The target is a Tox-REase-5 domain-containing protein from Acetivibrio straminisolvens, possibly represented here by a single domain. Its binding site is a patch of loops and short stretches of helix and strand, offering both polar and hydrophobic groups.

Target sequence: VGENRVLVHNANKYVKGTSKTLSGRWGDVNESMSDLSRAYQKQITGREGQAFLQNSVKFDGMKNGRLIEAKGSYNNFIDKNTGEFYDWFMGKQSLIDQAKRQIAASEGAPIDWYFMDEASMNATKSLFQDANINGINFIYEPLK

Starting binder, a 73-residue minibinder: DPLNEDNYSEELVQNIHELSVLSKKAFAAGKSPAEFKKMAKAFIKKVPKKDRRTVKFLFKIFYKKFKAKVAAQ

Every structure here is a model, and designs are judged by computed interface quality, with no affinity ever measured. Initially, the binder's N-terminal loop lies against target residues including S34, Y74 and F77, its first helix against N76 and W88, and its third helix against W88 and M90. Each design mutates the best binder so far, the incumbent, and is compared with it.

## Design 1: position 3

Mutating L to E at position 3 leaves the ranking essentially unchanged. In the binder's loop, L3 rests against target G91, S94 and L95, whereas E3 keeps only G91. The lost contacts seem dispensable, although a new hydrogen bond from binder S20 to target D87 may compensate. The incumbent stays.

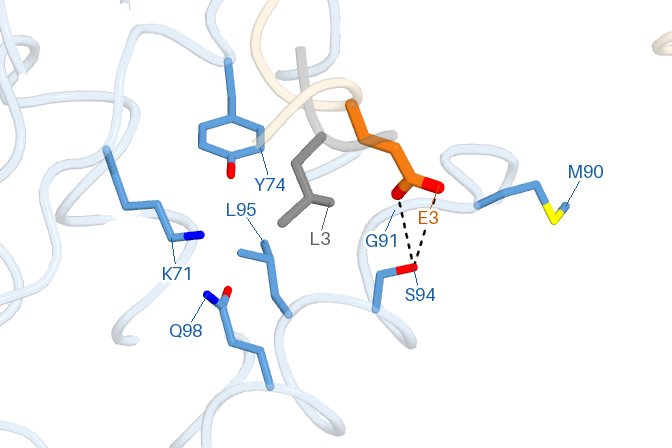
L to E at binder position 3 near target G91, S94 and L95, with the old side chain gray, the new one orange and target residues blue. The close-ups each come from a single predicted structure, whose polar contacts are dashed; some don't hold up in repeat predictions, and the text doesn't count them.

## Design 2: position 10

With E to Y at position 10, the design ranks higher and becomes the incumbent. Both residues, in the first helix, only graze target N76, so local contacts do not explain the gain. It may come from a shift in pose: binder D6 leaves target S34, while binder E5 meets target M90 and hydrogen-bonds to the backbone of M90 and G91.

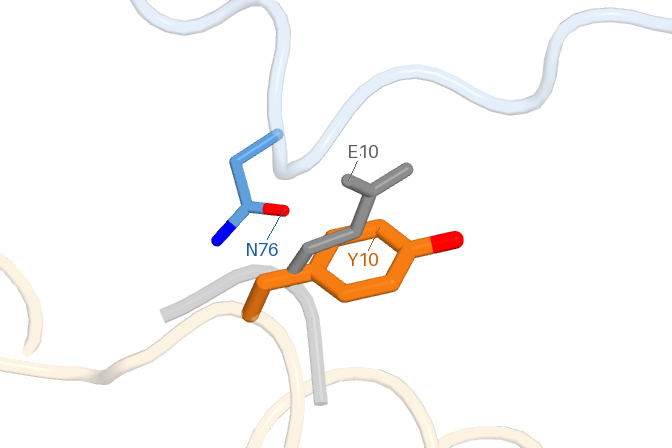
E to Y at binder position 10, beside target N76.

## Design 3: position 58

L to I at position 58 gives a poorer predicted binder. In the third helix, L58 brushes target W88 and M90, and I58 only M90. The pose moves, and binder E5 loses its hold on target M90 and G91. Isoleucine branches closer to the backbone, which may suit this helix less well.

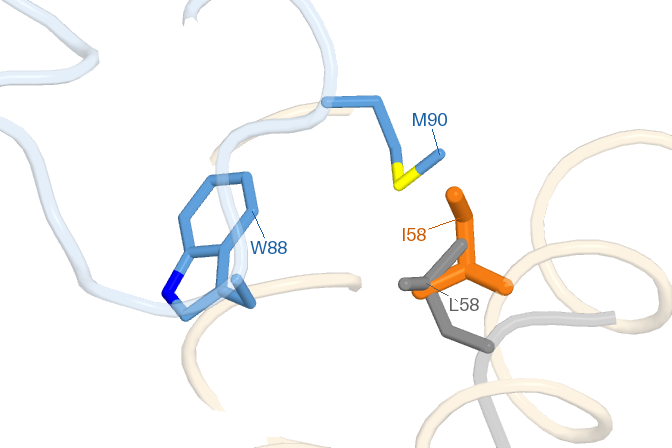
L to I at binder position 58, with target W88 and M90.

## Design 4: positions 3, 13 and 62

Together, L to M at position 3, V to H at position 13 and F to I at position 62 underperform badly in silico. No reliable pose emerges. In the incumbent, L3 has no stable contact, V13 sits against target N76, F77 and W88, and F62 touches W88. A larger, polar histidine could disrupt that aromatic patch, but the mutations cannot be judged separately.

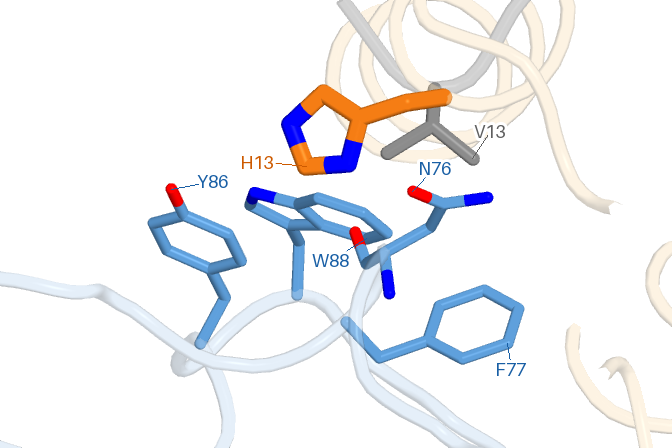
V to H at binder position 13, among target N76, F77, Y86 and W88.

## Design 5: position 5

E to F at position 5 is predicted to boost binding, and is carried forward. The loop gives up its hydrogen bonds to the backbone of target M90 and G91, but the new ring lies against F77, F89, M90 and G91. Covering this hydrophobic surface plausibly outweighs the lost bonds. Binder L3 and I61 also gain contact with target M90.

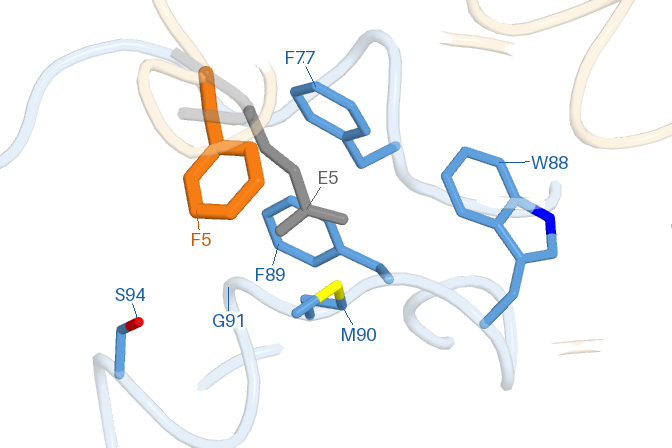
E to F at binder position 5, near target F77, F89, M90 and G91.

## Design 6: positions 5, 8 and 16

The combination of F to L at position 5, Y to R at position 8 and I to L at position 16 ranks far lower. The binder cannot be placed with confidence. F5 and Y8 both contact target F77 in the incumbent, and I16 contacts W88. Losing both rings is a likely cause, though no mutation is isolated.

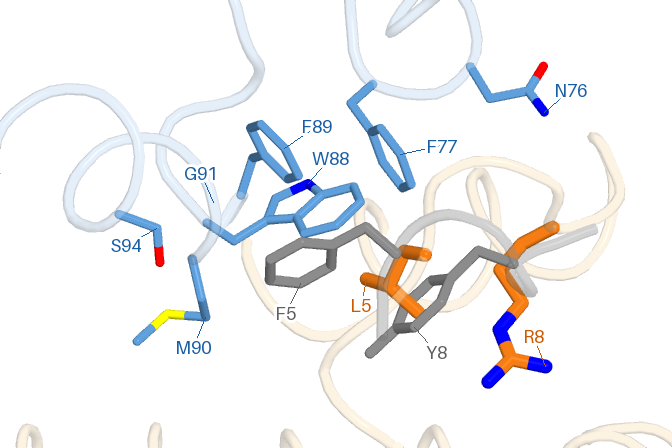
F to L at binder position 5 and Y to R at position 8, near target N76, F77, F89 and M90.

## Design 7: position 24

Changing K to E at position 24 makes little predicted difference, and the incumbent stands. The charge reversal removes a salt bridge from the first helix to target D87. The pose adjusts, bringing binder F5 to target Y74 and binder D6 to target K71 and G72. Either the bridge contributes little or these contacts replace it.

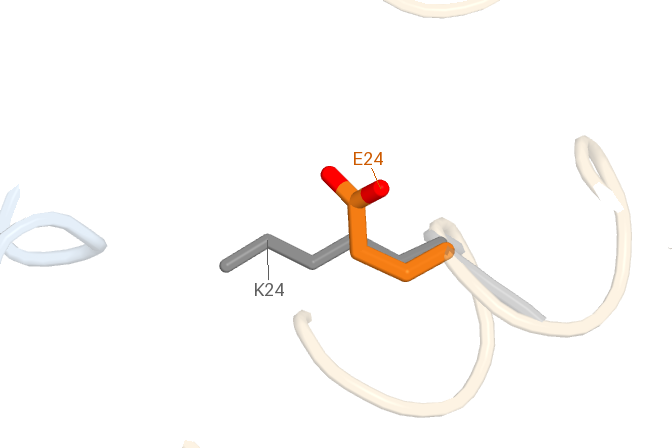
K to E at binder position 24, with the old binder overlaid on the new pose and no target residue close enough to draw.

## Design 8: position 5

F to D at position 5 is predicted to diminish binding sharply. The contacts of F5 with target F77, F89, M90 and G91 vanish, and D5 finds no lasting partner in the shifted pose. Aspartate probably can neither cover this surface like phenylalanine nor reach its backbone like the longer glutamate.

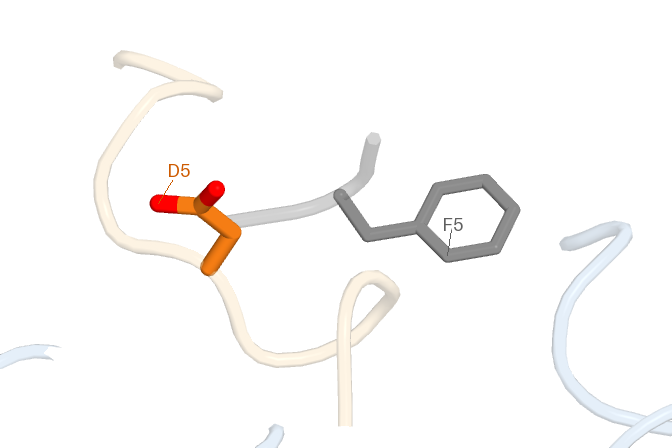
F to D at binder position 5, with the old binder overlaid on the new pose and no target residue within drawing range.

## Design 9: position 4

The mutation N to L at position 4 yields a much poorer predicted binder. Binder N4 only skims target S32, and L4 has no consistent contact. As the pose shifts, its neighbors L3 and F5 both lose target M90. Asparagine may support a loop shape that leucine disfavors.

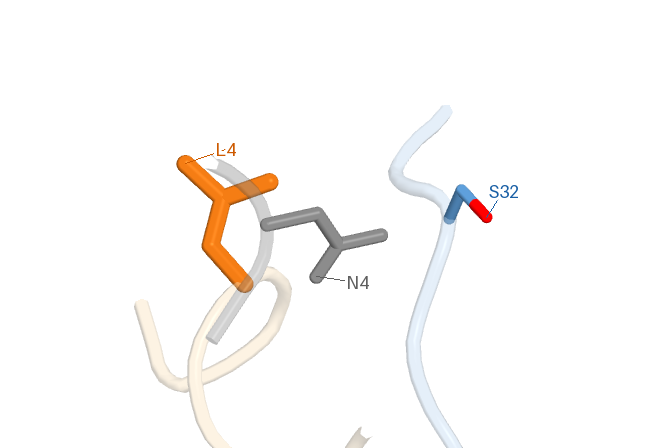
N to L at binder position 4, near target S32.

## Design 10: position 6

With D to N at position 6, the design performs on a par with the incumbent in silico and is not kept. D6 lightly touches target M33, S34 and S37, while N6 contacts target E3 and hydrogen-bonds to the backbone of target N4. In this pose, the negative charge appears unnecessary.

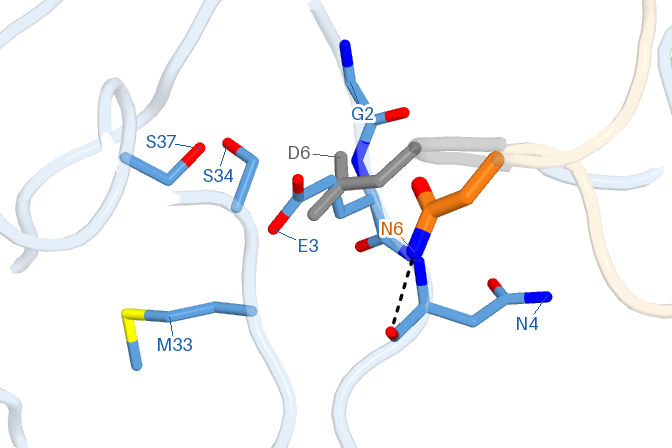
D to N at binder position 6, with target E3, N4, M33, S34 and S37.

## Design 11: position 57

F to L at position 57 ranks lower. From the third helix, F57 reaches target M90, but the smaller leucine makes no stable contact, and binder L3 loses M90 too. Aromatic rings pair well with methionine, which may account for the preference.

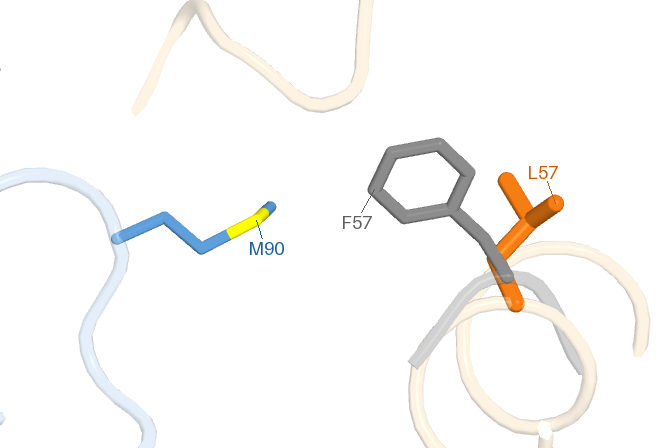
F to L at binder position 57, beside target M90.

## Design 12: position 62

F to Y at position 62 outperforms the incumbent in silico and replaces it. This third-helix ring moves from target W88 to M90. In the altered pose, binder F5 gains target Y74, and binder D6 contacts target K71 and hydrogen-bonds to the G72 backbone. Design 7 makes similar loop contacts without benefit, so the tyrosine's own placement may matter, although its hydroxyl has no evident target partner.

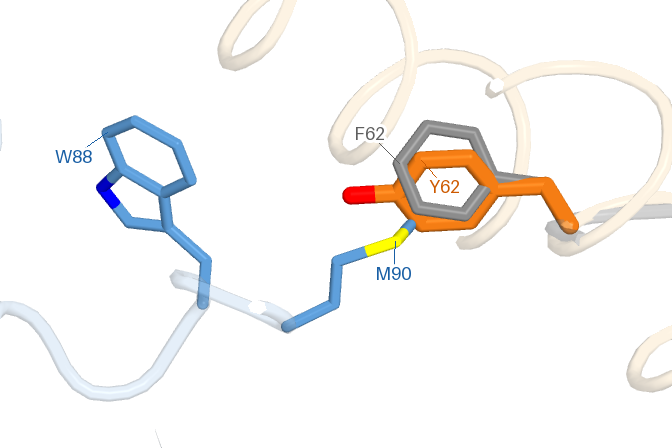
F to Y at binder position 62 near target W88 and M90, with the old binder overlaid on the new pose.

## Design 13: position 6

Mutating D to I at position 6 produces a far poorer predicted binder. Its placement on the target becomes uncertain. The incumbent's D6 nestles against target K71, G72 and Y74, hydrogen-bonding to Y74 and the G72 backbone. Isoleucine's side chain cannot form such bonds, which suggests that this spot needs a polar group.

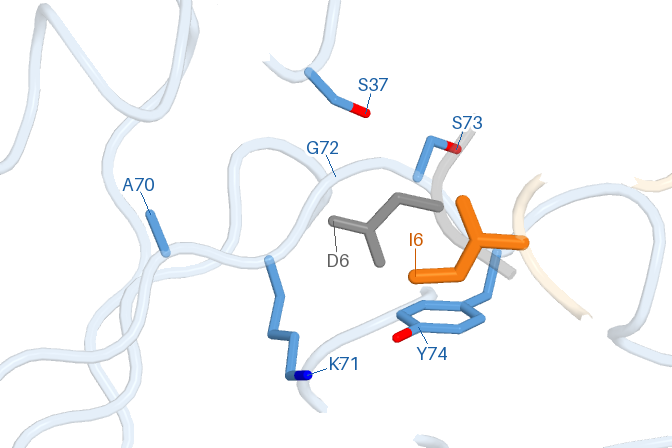
D to I at binder position 6, near target K71, G72 and Y74.

## Design 14: position 8

Y to W at position 8 ranks much lower. The model offers no trustworthy pose. In the incumbent, Y8 leans on target F77 while its backbone hydrogen-bonds to target N76. The bulkier indole may not fit this arrangement, so aromatic character alone seems insufficient.

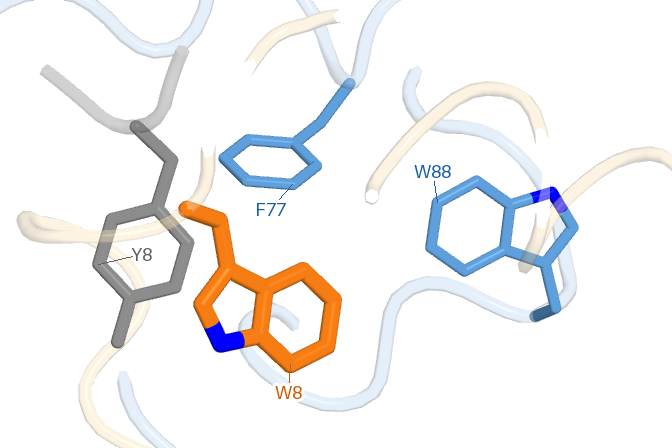
Y to W at binder position 8, with target F77 and W88.

## Design 15: positions 16, 58 and 62

Combining I to V at position 16, L to I at position 58 and Y to F at position 62 is predicted to diminish binding. V16 sits more firmly against target W88, position 58 still only grazes M90, and F62 returns from M90 to W88. Binder D6 swings from target K71 and G72 toward S34 and S37. Reversing design 12 could explain this, but isoleucine at 58 is also suspect.

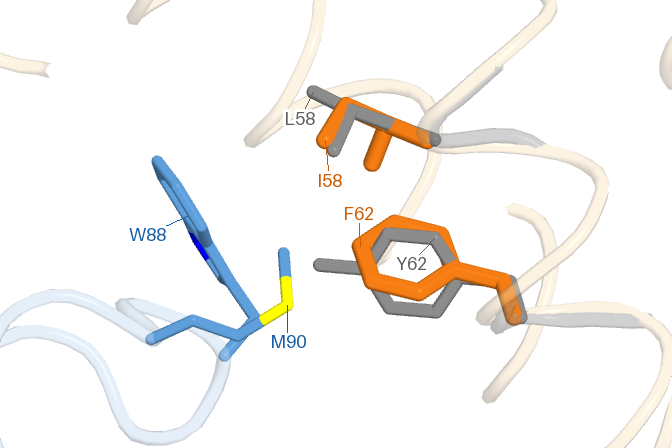
Y to F at binder position 62 and L to I at position 58 near target W88 and M90, with the old binder overlaid on the new pose.

## Design 16: position 58

Alone on the current incumbent, L to I at position 58 underperforms by a wide margin in silico. Yet I58 makes fuller contact with target M90 than L58 does, so the contacts do not explain the loss. As in design 3, a cost within the helix is possible.

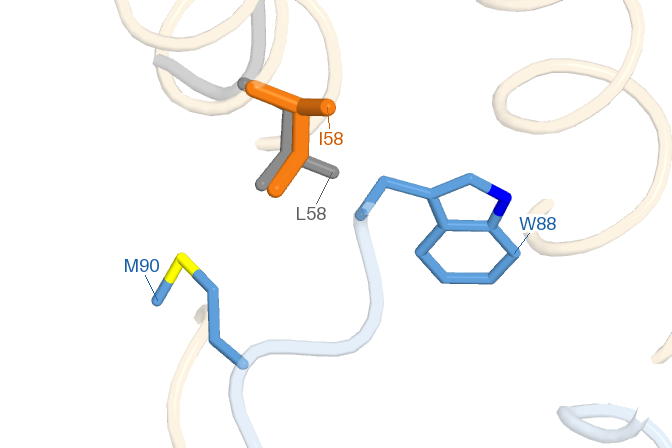
L to I at binder position 58 beside target W88 and M90, with the old binder overlaid on the new pose.

## Design 17: positions 2, 6 and 20

P to K at position 2, D to Q at position 6 and S to L at position 20 together make a better predicted binder, and all are carried forward. K2 gives up the proline's contact with target R101. Q6 preserves the aspartate's contacts, including hydrogen bonds to target Y74 and the G72 backbone. In the first helix, L20 settles against target W88, which serine only brushed. That hydrophobic contact is a plausible benefit, but credit cannot be divided.

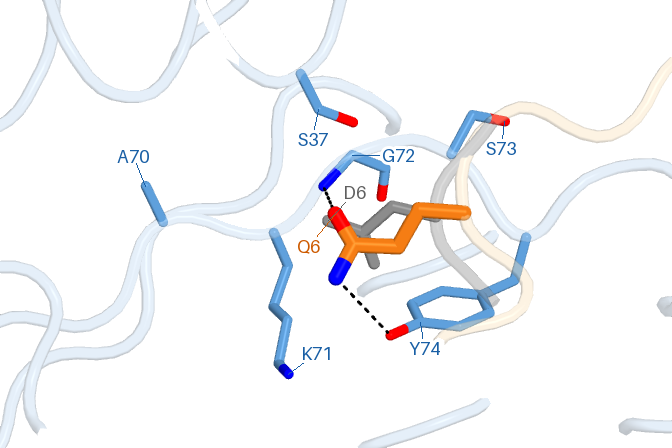
D to Q at binder position 6, near target K71, G72 and Y74.

## Design 18: positions 10, 16 and 61

Y to M at position 10, I to T at position 16 and I to V at position 61 jointly rank far lower. M10 still meets target N76, T16 stays at the margin of W88, and V61 still meets M90, although binder L58 loses M90. Smaller side chains may loosen the packing, but these modest changes do not explain so large a drop.

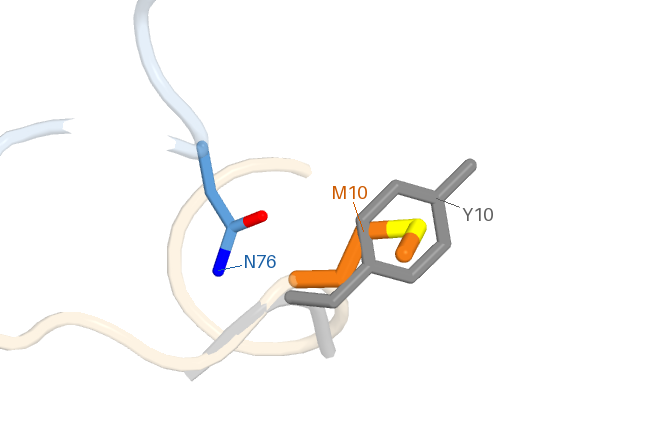
Y to M at binder position 10, beside target N76.

## Design 19: positions 1, 7 and 61

With D to F at position 1, N to R at position 7 and I to R at position 61, the design is a much poorer predicted binder. No dependable pose is found. In the incumbent, D1 has no stable partner, N7 touches target L36 and hydrogen-bonds to S37 and the S73 backbone, and I61 rests on target M90. A long, charged arginine could disturb either of these contact sites, though the mutations' separate effects are unknown.

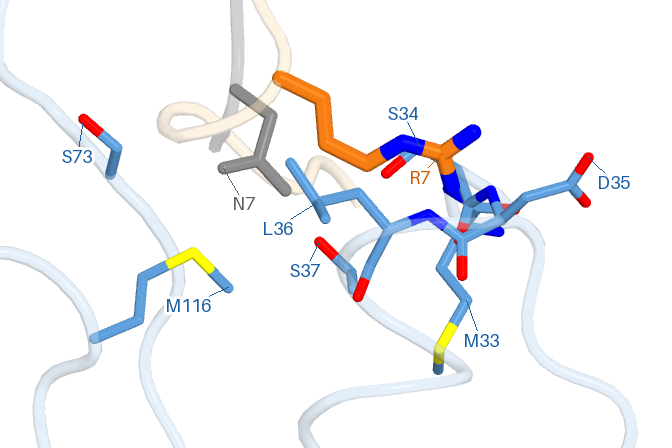
N to R at binder position 7 near target L36, S37 and S73, with the variant overlaid on the earlier design's pose.

## The resulting binder

Design 17 is the best overall, ranking far above the start with a confidently predicted interface. It carries K2, F5, Q6, Y10, L20 and Y62.

Final sequence: DKLNFQNYSYELVQNIHELLVLSKKAFAAGKSPAEFKKMAKAFIKKVPKKDRRTVKFLFKIYYKKFKAKVAAQ

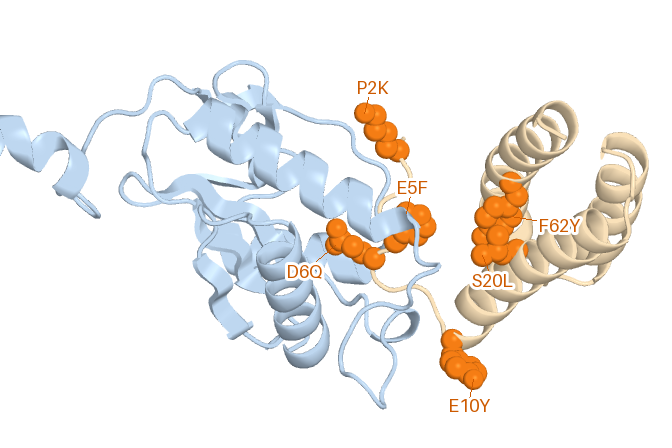
The final complex, with the target pale blue, the binder pale orange and side chains that differ from the start as orange spheres.

The predictions favor a binder whose N-terminal loop combines hydrophobic packing with hydrogen bonds. Phenylalanine at position 5 covers target Y74, F77, F89, M90 and G91. A polar residue at 6 bonds to target G72 and Y74, asparagine at 7 to S37 and S73, and tyrosine at 8 lies on F77 while its backbone bonds to N76.

The helices supply mostly hydrophobic and aromatic side chains. Binder Y10 and V13 meet target N76, binder V13, H17 and L20 gather around target W88, and binder L58, I61 and Y62 surround target M90. Several of these residues are never varied alone, so their individual roles are less certain.

The predictions also favor keeping N4 and F57, whereas leucine at 3 and lysine at 24 appear optional. They argue against leucine at 4 or 57, aspartate at 5, isoleucine at 6 or 58, and tryptophan at 8.